# A nanobody against a BON domain-containing protein

An arginine on one of the target's helices met the starting nanobody in several ways at once: it formed a salt bridge, hydrogen-bonded to the binder's backbone and lay against an aromatic ring. The target was a BON domain-containing protein from an Anaerolineales bacterium, possibly a single domain of it. None of these binders was made or assayed; all structures and effects on binding are predictions.

Target sequence: MTANDEVMTMEQVEILIRGHIDGHWSEWLGGLQITYVEQDKTRLTGAIADQAMLHGILTKLRDLDAKIISVNLQEGVNHE

Starting nanobody: QVQLVESGGGLVQPGRSLRLSCAASGYTLAGNAVAWYRQAPGKQRELVASIVLDWFTDYADSVKGRFTISRDNGKNTVYLQMNSLKPEDTAVYYCNVDEGDYWGQGTQVTVSS

Predicted structure:
Amino acid sequence: MTANDEVMTMEQVEILIRGHIDGHWSEWLGGLQITYVEQDKTRLTGAIADQAMLHGILTKLRDLDAKIISVNLQEGVNHE
Amino acid sequence: QVQLVESGGGLVQPGRSLRLSCAASGYTLAGNAVAWYRQAPGKQRELVASIVLDWFTDYADSVKGRFTISRDNGKNTVYLQMNSLKPEDTAVYYCNVDEGDYWGQGTQVTVSS
Repeated sequence: MTANDEVMTMEQVEILIRGHIDGHWSEWLGGLQITYVEQDKTRLTGAIADQAMLHGILTKLRDLDAKIISVNLQEGVNHE
Repeated sequence: QVQLVESGGGLVQPGRSLRLSCAASGYTLAGNAVAWYRQAPGKQRELVASIVLDWFTDYADSVKGRFTISRDNGKNTVYLQMNSLKPEDTAVYYCNVDEGDYWGQGTQVTVSS
């Protein structure tokens, strides 16, 4: 039994933070797409491979003094 | 209608413990950052603790090792366990959800002999 039985699922994440982060930080933040929303928020979206990646991204946001508003995870495309 | 209700404050002696609760109605706390702030007389409101994803927590230096933030999504409630209380912890404690800028009315904690 291999990846097909385990159903490799890449989580899709949406992280909302207060304020704006310059888009050039995208690669450092795991390649997440940076989109400005409303006048005062930034949305980071993309795939995460595992919880360690997510923890690293959240830690980097904290290191930038970003105020995290929400984190929502959605099951991504199943590998079949 | 969104409502955050803090409870569990009181008058206690130094060294004792209190557990604060923040119960939400009309709003689902899961997925959202929830924080405890406190405001002592004559001081600005300060962040005490925050939690994201039930496991990503942060604390003010003055409370690290003594306070613990946690959540119970089944009860839509966030807690602040306050151990080894000191007179300097005396304040009104507020629960906050940054999305929508929701605040509770606060609960008084007084630590005194």

Numbering runs sequentially along each chain and follows no antibody scheme. The arginine was target R62, which lay in the site's helical part with H55, L58 and T59, facing the binder's CDR2. Nearby, the target's K67 and I68 formed a loop leading into a strand, I69 to N72, that paired with the backbone of CDR1. CDR3 reached this stretch and another strand residue, target R18.

Each mutant was compared with the working design, the best one so far, which at first was the starting nanobody.

## G31->K, A33->L and V52->P

With G31->K and A33->L in CDR1 and V52->P in CDR2, predicted affinity was far lower. Binder G31 and A33 had made backbone hydrogen bonds to target V71 and I69, while V52 had rested on target I68 and V71. The mutant had no reliable pose. Larger side chains may have crowded the strand pairing, or proline may have distorted CDR2, but these effects could not be separated.

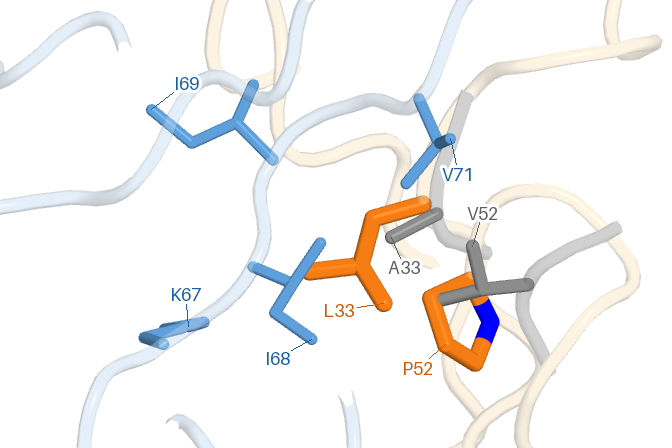
A33->L and V52->P overlaid on the earlier pose near target K67, I68, I69 and V71, with old side chains gray, new ones orange and target residues blue. In every panel, a dashed line is a polar contact in that particular model; the text goes by what most predictions agree on, which may be fewer bonds.

## F56->S

The single CDR2 replacement F56->S was predicted to impair binding severely. The phenylalanine had lain across target H55, L58, T59 and R62, and with serine no convincing complex emerged. A small polar side chain probably could not cover that broad helical surface.

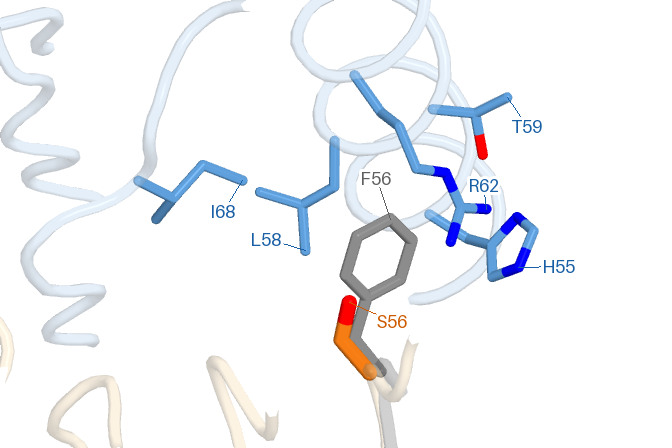
F56->S overlaid on the earlier pose beside target H55, L58, T59 and R62.

## A33->P, T57->K and D98->V

Combining A33->P, T57->K and D98->V, one in each CDR, lowered predicted affinity greatly. Binder A33 had paired with target I69, T57 had hydrogen-bonded through its backbone to R62, and D98 had formed a salt bridge with R18. The new pose was uncertain, and each replacement was suspect: proline lacks the amide hydrogen used in strand pairing, lysine could repel R62, and valine cannot form a salt bridge.

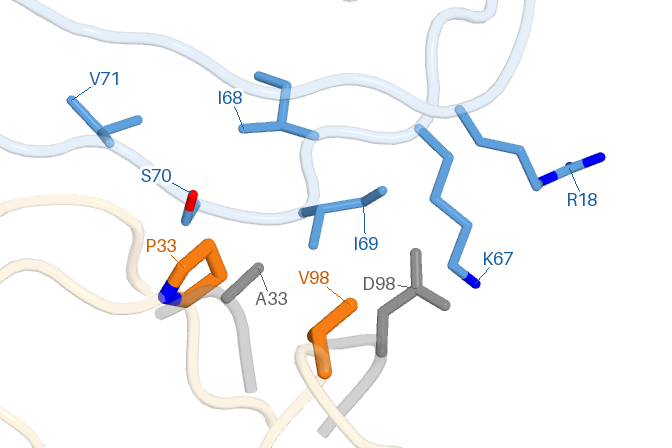
A33->P and D98->V with target R18, K67, I69 and V71.

## V52->F

V52->F alone was predicted to impair binding badly. Valine had fitted against the target's hydrophobic I68 and V71, but the phenylalanine mutant could not be placed with confidence. Since both side chains are nonpolar, the ring was probably too bulky for the space.

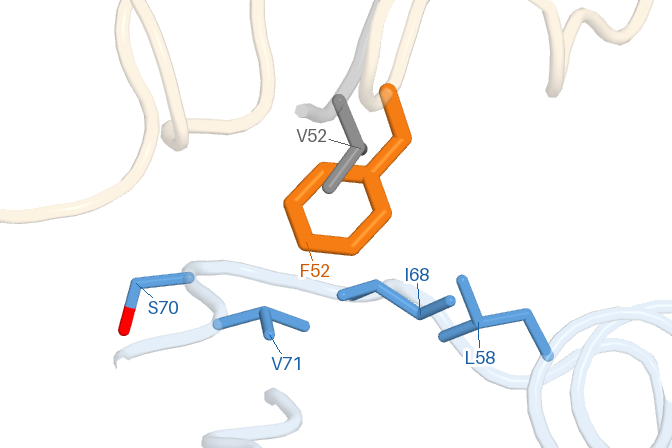
V52->F among target L58, I68, S70 and V71.

## A33->G, D58->N and E99->K

For the mutant carrying A33->G, D58->N and E99->K, predicted affinity was much lower. Binder A33 and E99 had both touched target I69, and binder D58 had formed a salt bridge with R62. No dependable pose remained. Glycine removed a methyl group and may have loosened CDR1, while the other replacements made the binder more positive opposite a basic site.

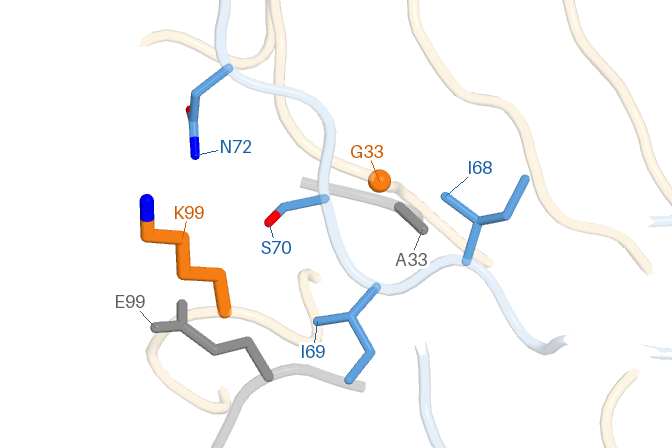
A33->G and E99->K near target I68, I69, S70 and N72.

## G31->Q, D98->N and E99->T

G31->Q, D98->N and E99->T together left predicted affinity about the same, and the working design was retained. Binder Q31 kept the backbone bond to target V71 and added contact with N72. N98 kept its backbone bond to R18 but lost the salt bridge, and leaned on I69 instead of K67. T99 still touched I69. Neither glycine at 31 nor these CDR3 charges appeared indispensable, although gains may have offset losses.

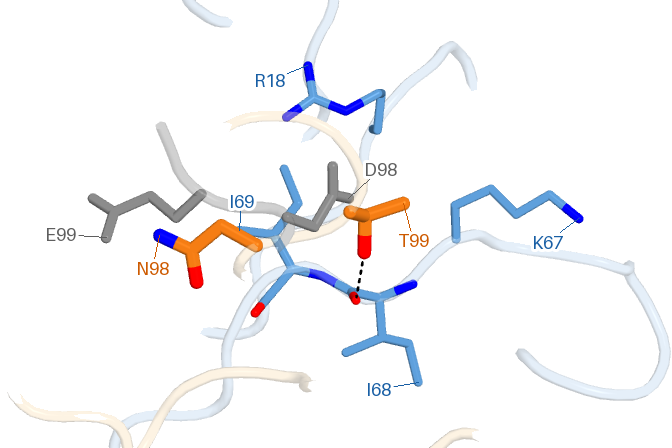
D98->N and E99->T beside target R18, K67, I68 and I69.

## W55->Q

Making W55->Q in CDR2 sharply lowered predicted affinity. The binder's tryptophan had rested on target H55, whereas the glutamine mutant found no trustworthy pose. A flexible amide was presumably a poor substitute for a broad indole ring against the helix.

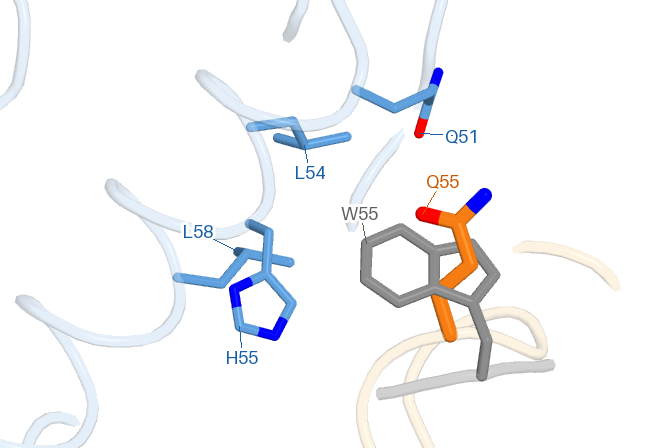
W55->Q overlaid on the earlier pose near target Q51, L54, H55 and L58.

## F56->Y, N96->S and D98->E

After F56->Y, N96->S and D98->E, predicted affinity was essentially unchanged, so none was carried forward. The tyrosine still lay on target H55 and L58. It lost the contact with R62 but hydrogen-bonded to T59 and to the backbone of L58 and T59. Binder E98 formed its salt bridge with target K67 instead of R18 and also reached I69. Position 96 had no lasting target contact either way. In this combination, another aromatic ring could serve at 56.

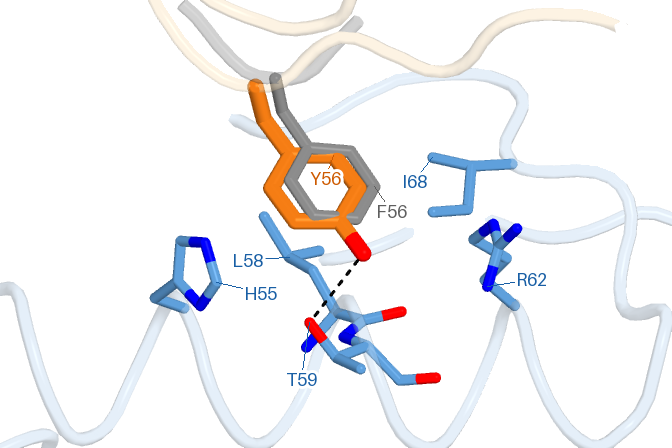
F56->Y against target H55, L58, T59 and R62.

## D98->K

The CDR3 charge reversal D98->K was predicted to impair binding. Aspartate had paired with target R18 and lain against K67; with lysine, the pose was unresolved. Repulsion from those basic residues was a likely cause, since a neutral asparagine had been accommodated in an earlier combination.

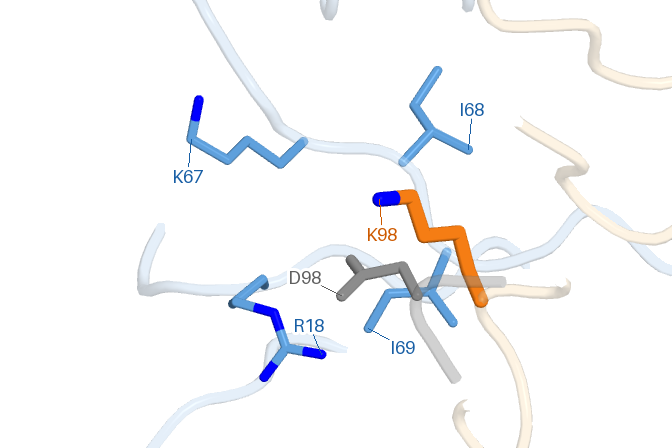
D98->K near target R18, K67, I68 and I69.

## N32->I, L53->F and F56->L

When N32->I, L53->F and F56->L were combined, predicted affinity was far lower. Binder N32 had only grazed target I69 and S70, L53 had sat on V71, and F56 had covered the helix. The mutant gave no credible complex. Losing the ring at 56 was a plausible cause, but so was crowding at 32 or 53.

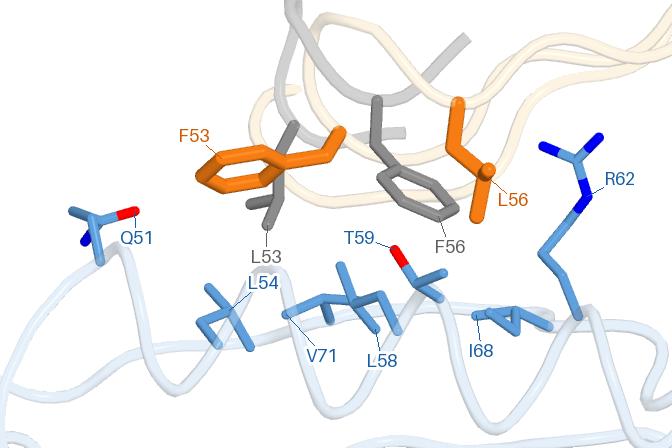
F56->L and L53->F with target L54, L58, T59, R62 and V71.

## W55->F, D98->N and E99->P

The set W55->F, D98->N and E99->P was predicted to impair binding greatly. The original residues had contacted target H55, R18 and I69, respectively, and the new arrangement could not be established. D98->N had already appeared in a mutant with little predicted change, which shifted suspicion toward the smaller ring at 55 or a proline constraining CDR3.

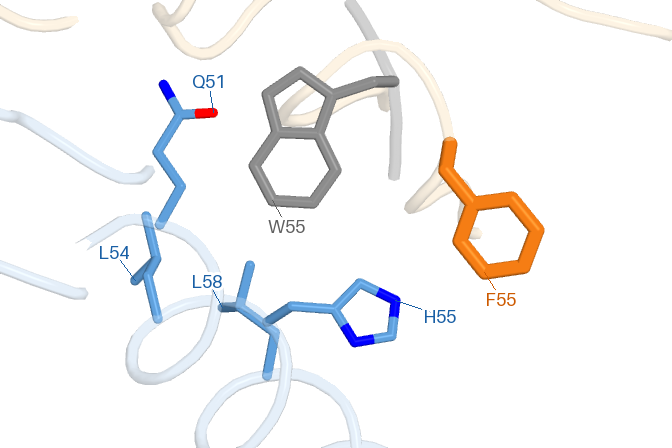
W55->F beside target Q51, L54, H55 and L58.

## V52->A

With V52->A alone, predicted affinity was again much lower. Valine's branched side chain had met target I68 and V71, and the alanine mutant had no well-defined pose. Alanine probably left a gap. Taken with the phenylalanine result, this suggested that position 52 needed a close fit in size.

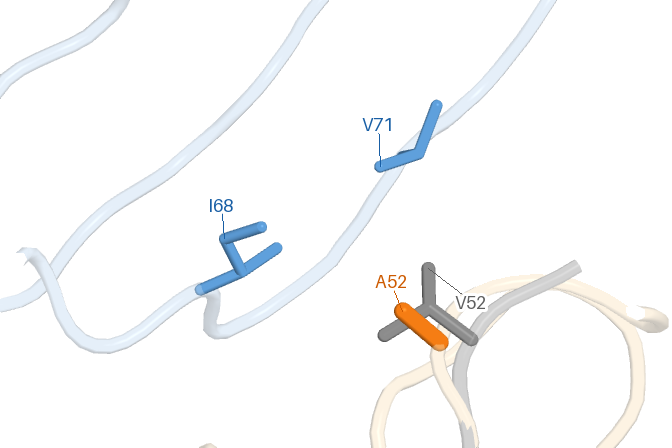
V52->A overlaid on the earlier pose next to target I68 and V71.

## D98->E

Introduced by itself, D98->E was predicted to improve binding, and this mutant became the working design. Glutamate kept the backbone bond and salt bridge to target R18, added a salt bridge to K67 and touched I69. Its extra methylene apparently let the carboxylate reach both basic residues. In the earlier combination with F56->Y and N96->S, it had formed a salt bridge only with K67.

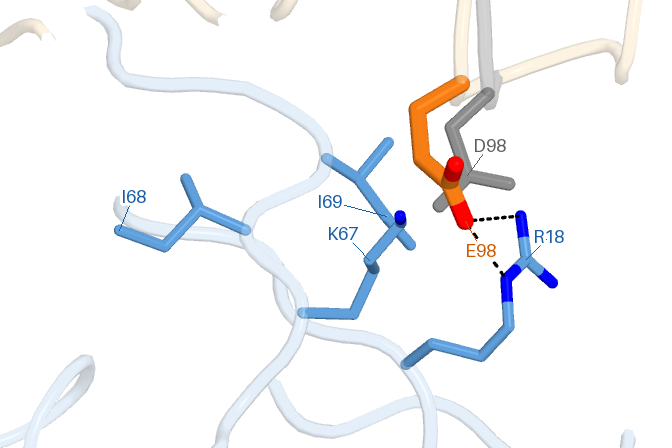
D98->E with target R18, K67, I68 and I69.

## G31->K, F56->S and D58->E

Adding G31->K, F56->S and D58->E to this working design made predicted affinity far lower. Binder G31 had paired with target V71, and F56 had lain on L58, T59 and R62, while binder D58 by then only brushed R62. The mutant could not be positioned reliably. F56->S had caused a large predicted loss on its own, so little could be learned about the other two.

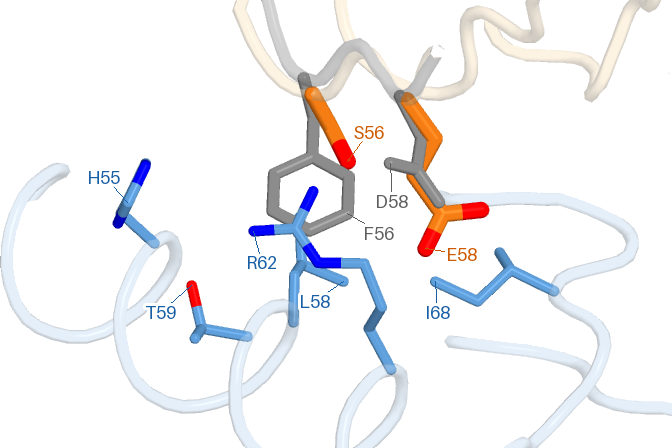
F56->S and D58->E overlaid on the earlier pose near target H55, L58, T59 and R62.

## V52->Q, L53->I and E98->Y

Together, V52->Q, L53->I and E98->Y were predicted to impair binding severely. Binder V52 and L53 had covered the hydrophobic patch at target I68 and V71, and E98 had bridged R18 and K67. No clear pose resulted. A polar amide on that patch and an uncharged ring among the basic residues were both plausible liabilities, and isoleucine's share was unknown.

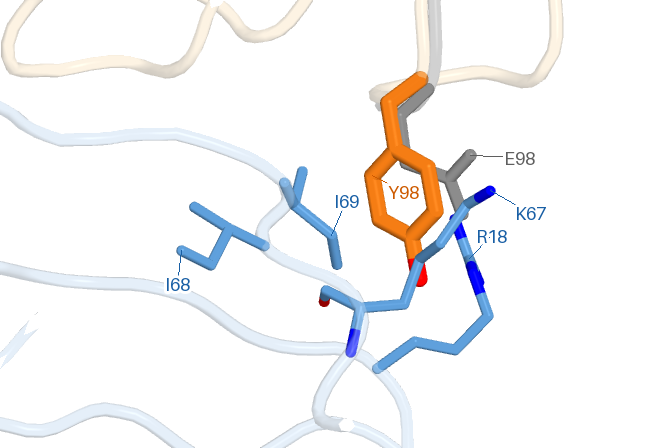
E98->Y overlaid on the earlier pose beside target R18, K67, I68 and I69.

## N32->H, E98->D and E99->Q

With N32->H, E98->D and E99->Q, predicted affinity was far higher, and all three entered the working design. Binder H32 settled against target S70, which asparagine had only skimmed. Q99 extended its contact from I69 to K67 and I68 and hydrogen-bonded to the I68 backbone; unlike a carboxylate, its amide can donate such a bond.

The restored D98 kept the backbone bond to target R18 and the contact with I69 but formed no salt bridge. Instead, the binder's unchanged D101 paired with R18. The gain belonged to the whole set, and glutamate's earlier advantage at 98 may have depended on its neighbors.

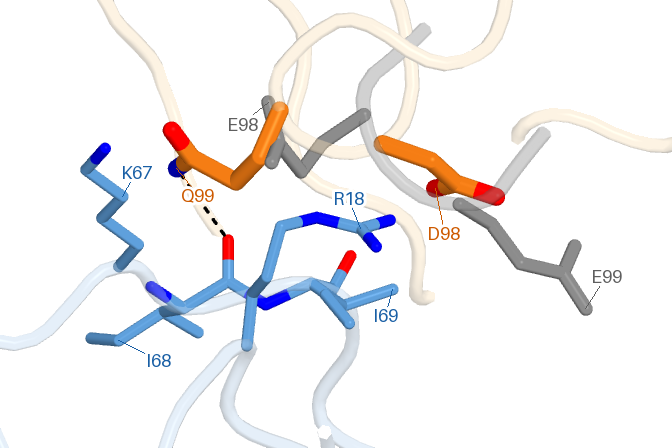
E98->D and E99->Q against target R18, K67, I68 and I69.

## A30->S

The CDR1 replacement A30->S made little difference to predicted affinity and was not kept. Neither alanine nor serine stayed in contact with the target, so the added hydroxyl apparently found no partner there.

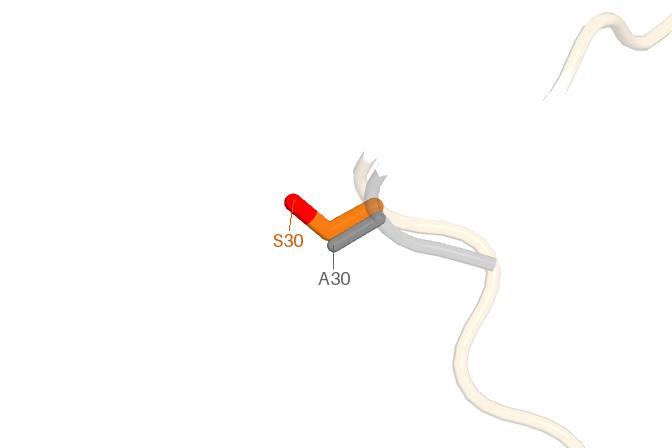
A30->S, with no target residue close enough to be drawn.

## W55->L, F56->L and D98->W

A mutant with W55->L, F56->L and D98->W had much lower predicted affinity. In the working design, binder W55 had lain on target L54, H55 and L58, F56 on L58, T59 and R62, and D98 against R18 and I69. The mutant's pose was unreliable. The leucines may have covered too little of the helix, or tryptophan may have crowded CDR3.

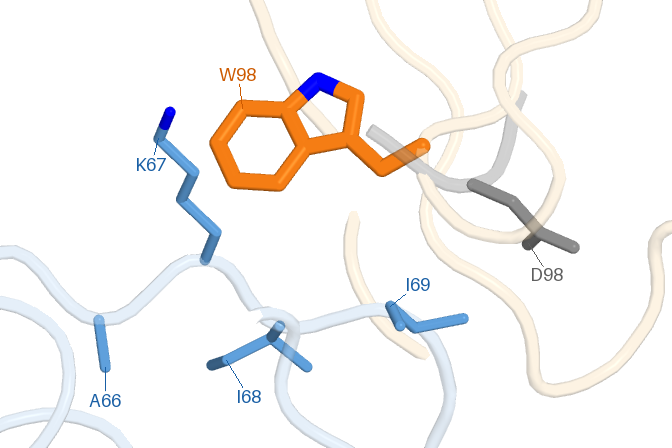
D98->W overlaid on the earlier pose near target A66, K67, I68 and I69.

## The final design

The best design came from N32->H, E98->D and E99->Q. Because position 98 had returned to aspartate, it differed from the start only by N32->H and E99->Q. Its predicted affinity was far higher than the starting nanobody's, and its interface was modelled with confidence.

Final nanobody: QVQLVESGGGLVQPGRSLRLSCAASGYTLAGHAVAWYRQAPGKQRELVASIVLDWFTDYADSVKGRFTISRDNGKNTVYLQMNSLKPEDTAVYYCNVDQGDYWGQGTQVTVSS

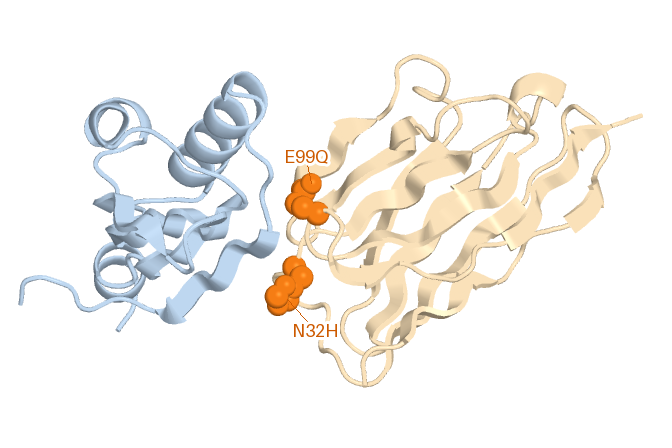
The whole final complex, with the target pale blue, the binder pale orange and side chains that differ from the start as orange spheres.

## What this target wants from a binder

The predictions favored large aromatic side chains against the target's helical face from L54 to R62: tryptophan at binder position 55 and phenylalanine at 56, where tyrosine was tolerated in one combination. They favored valine at binder 52 against target I68 and V71, with L53 alongside. CDR1 paired with the target strand through the backbones of G31 and A33, and every mutant that replaced A33 fared poorly, though always with other changes.

Near target R18 and K67, the predictions favored an acidic CDR3, with aspartate or glutamate at 98 depending on context and D101 supplying the final salt bridge. Histidine at binder 32, against target S70, and glutamine at 99, bonded to the I68 backbone, were favored as part of one set.

The clearest things to avoid, on these predictions, were glutamine at binder 55, serine at 56, a much larger or smaller side chain at 52, and a positive charge at 98. Prolines at the interface and leucines in place of the aromatic rings also looked risky, but were tried only in combinations.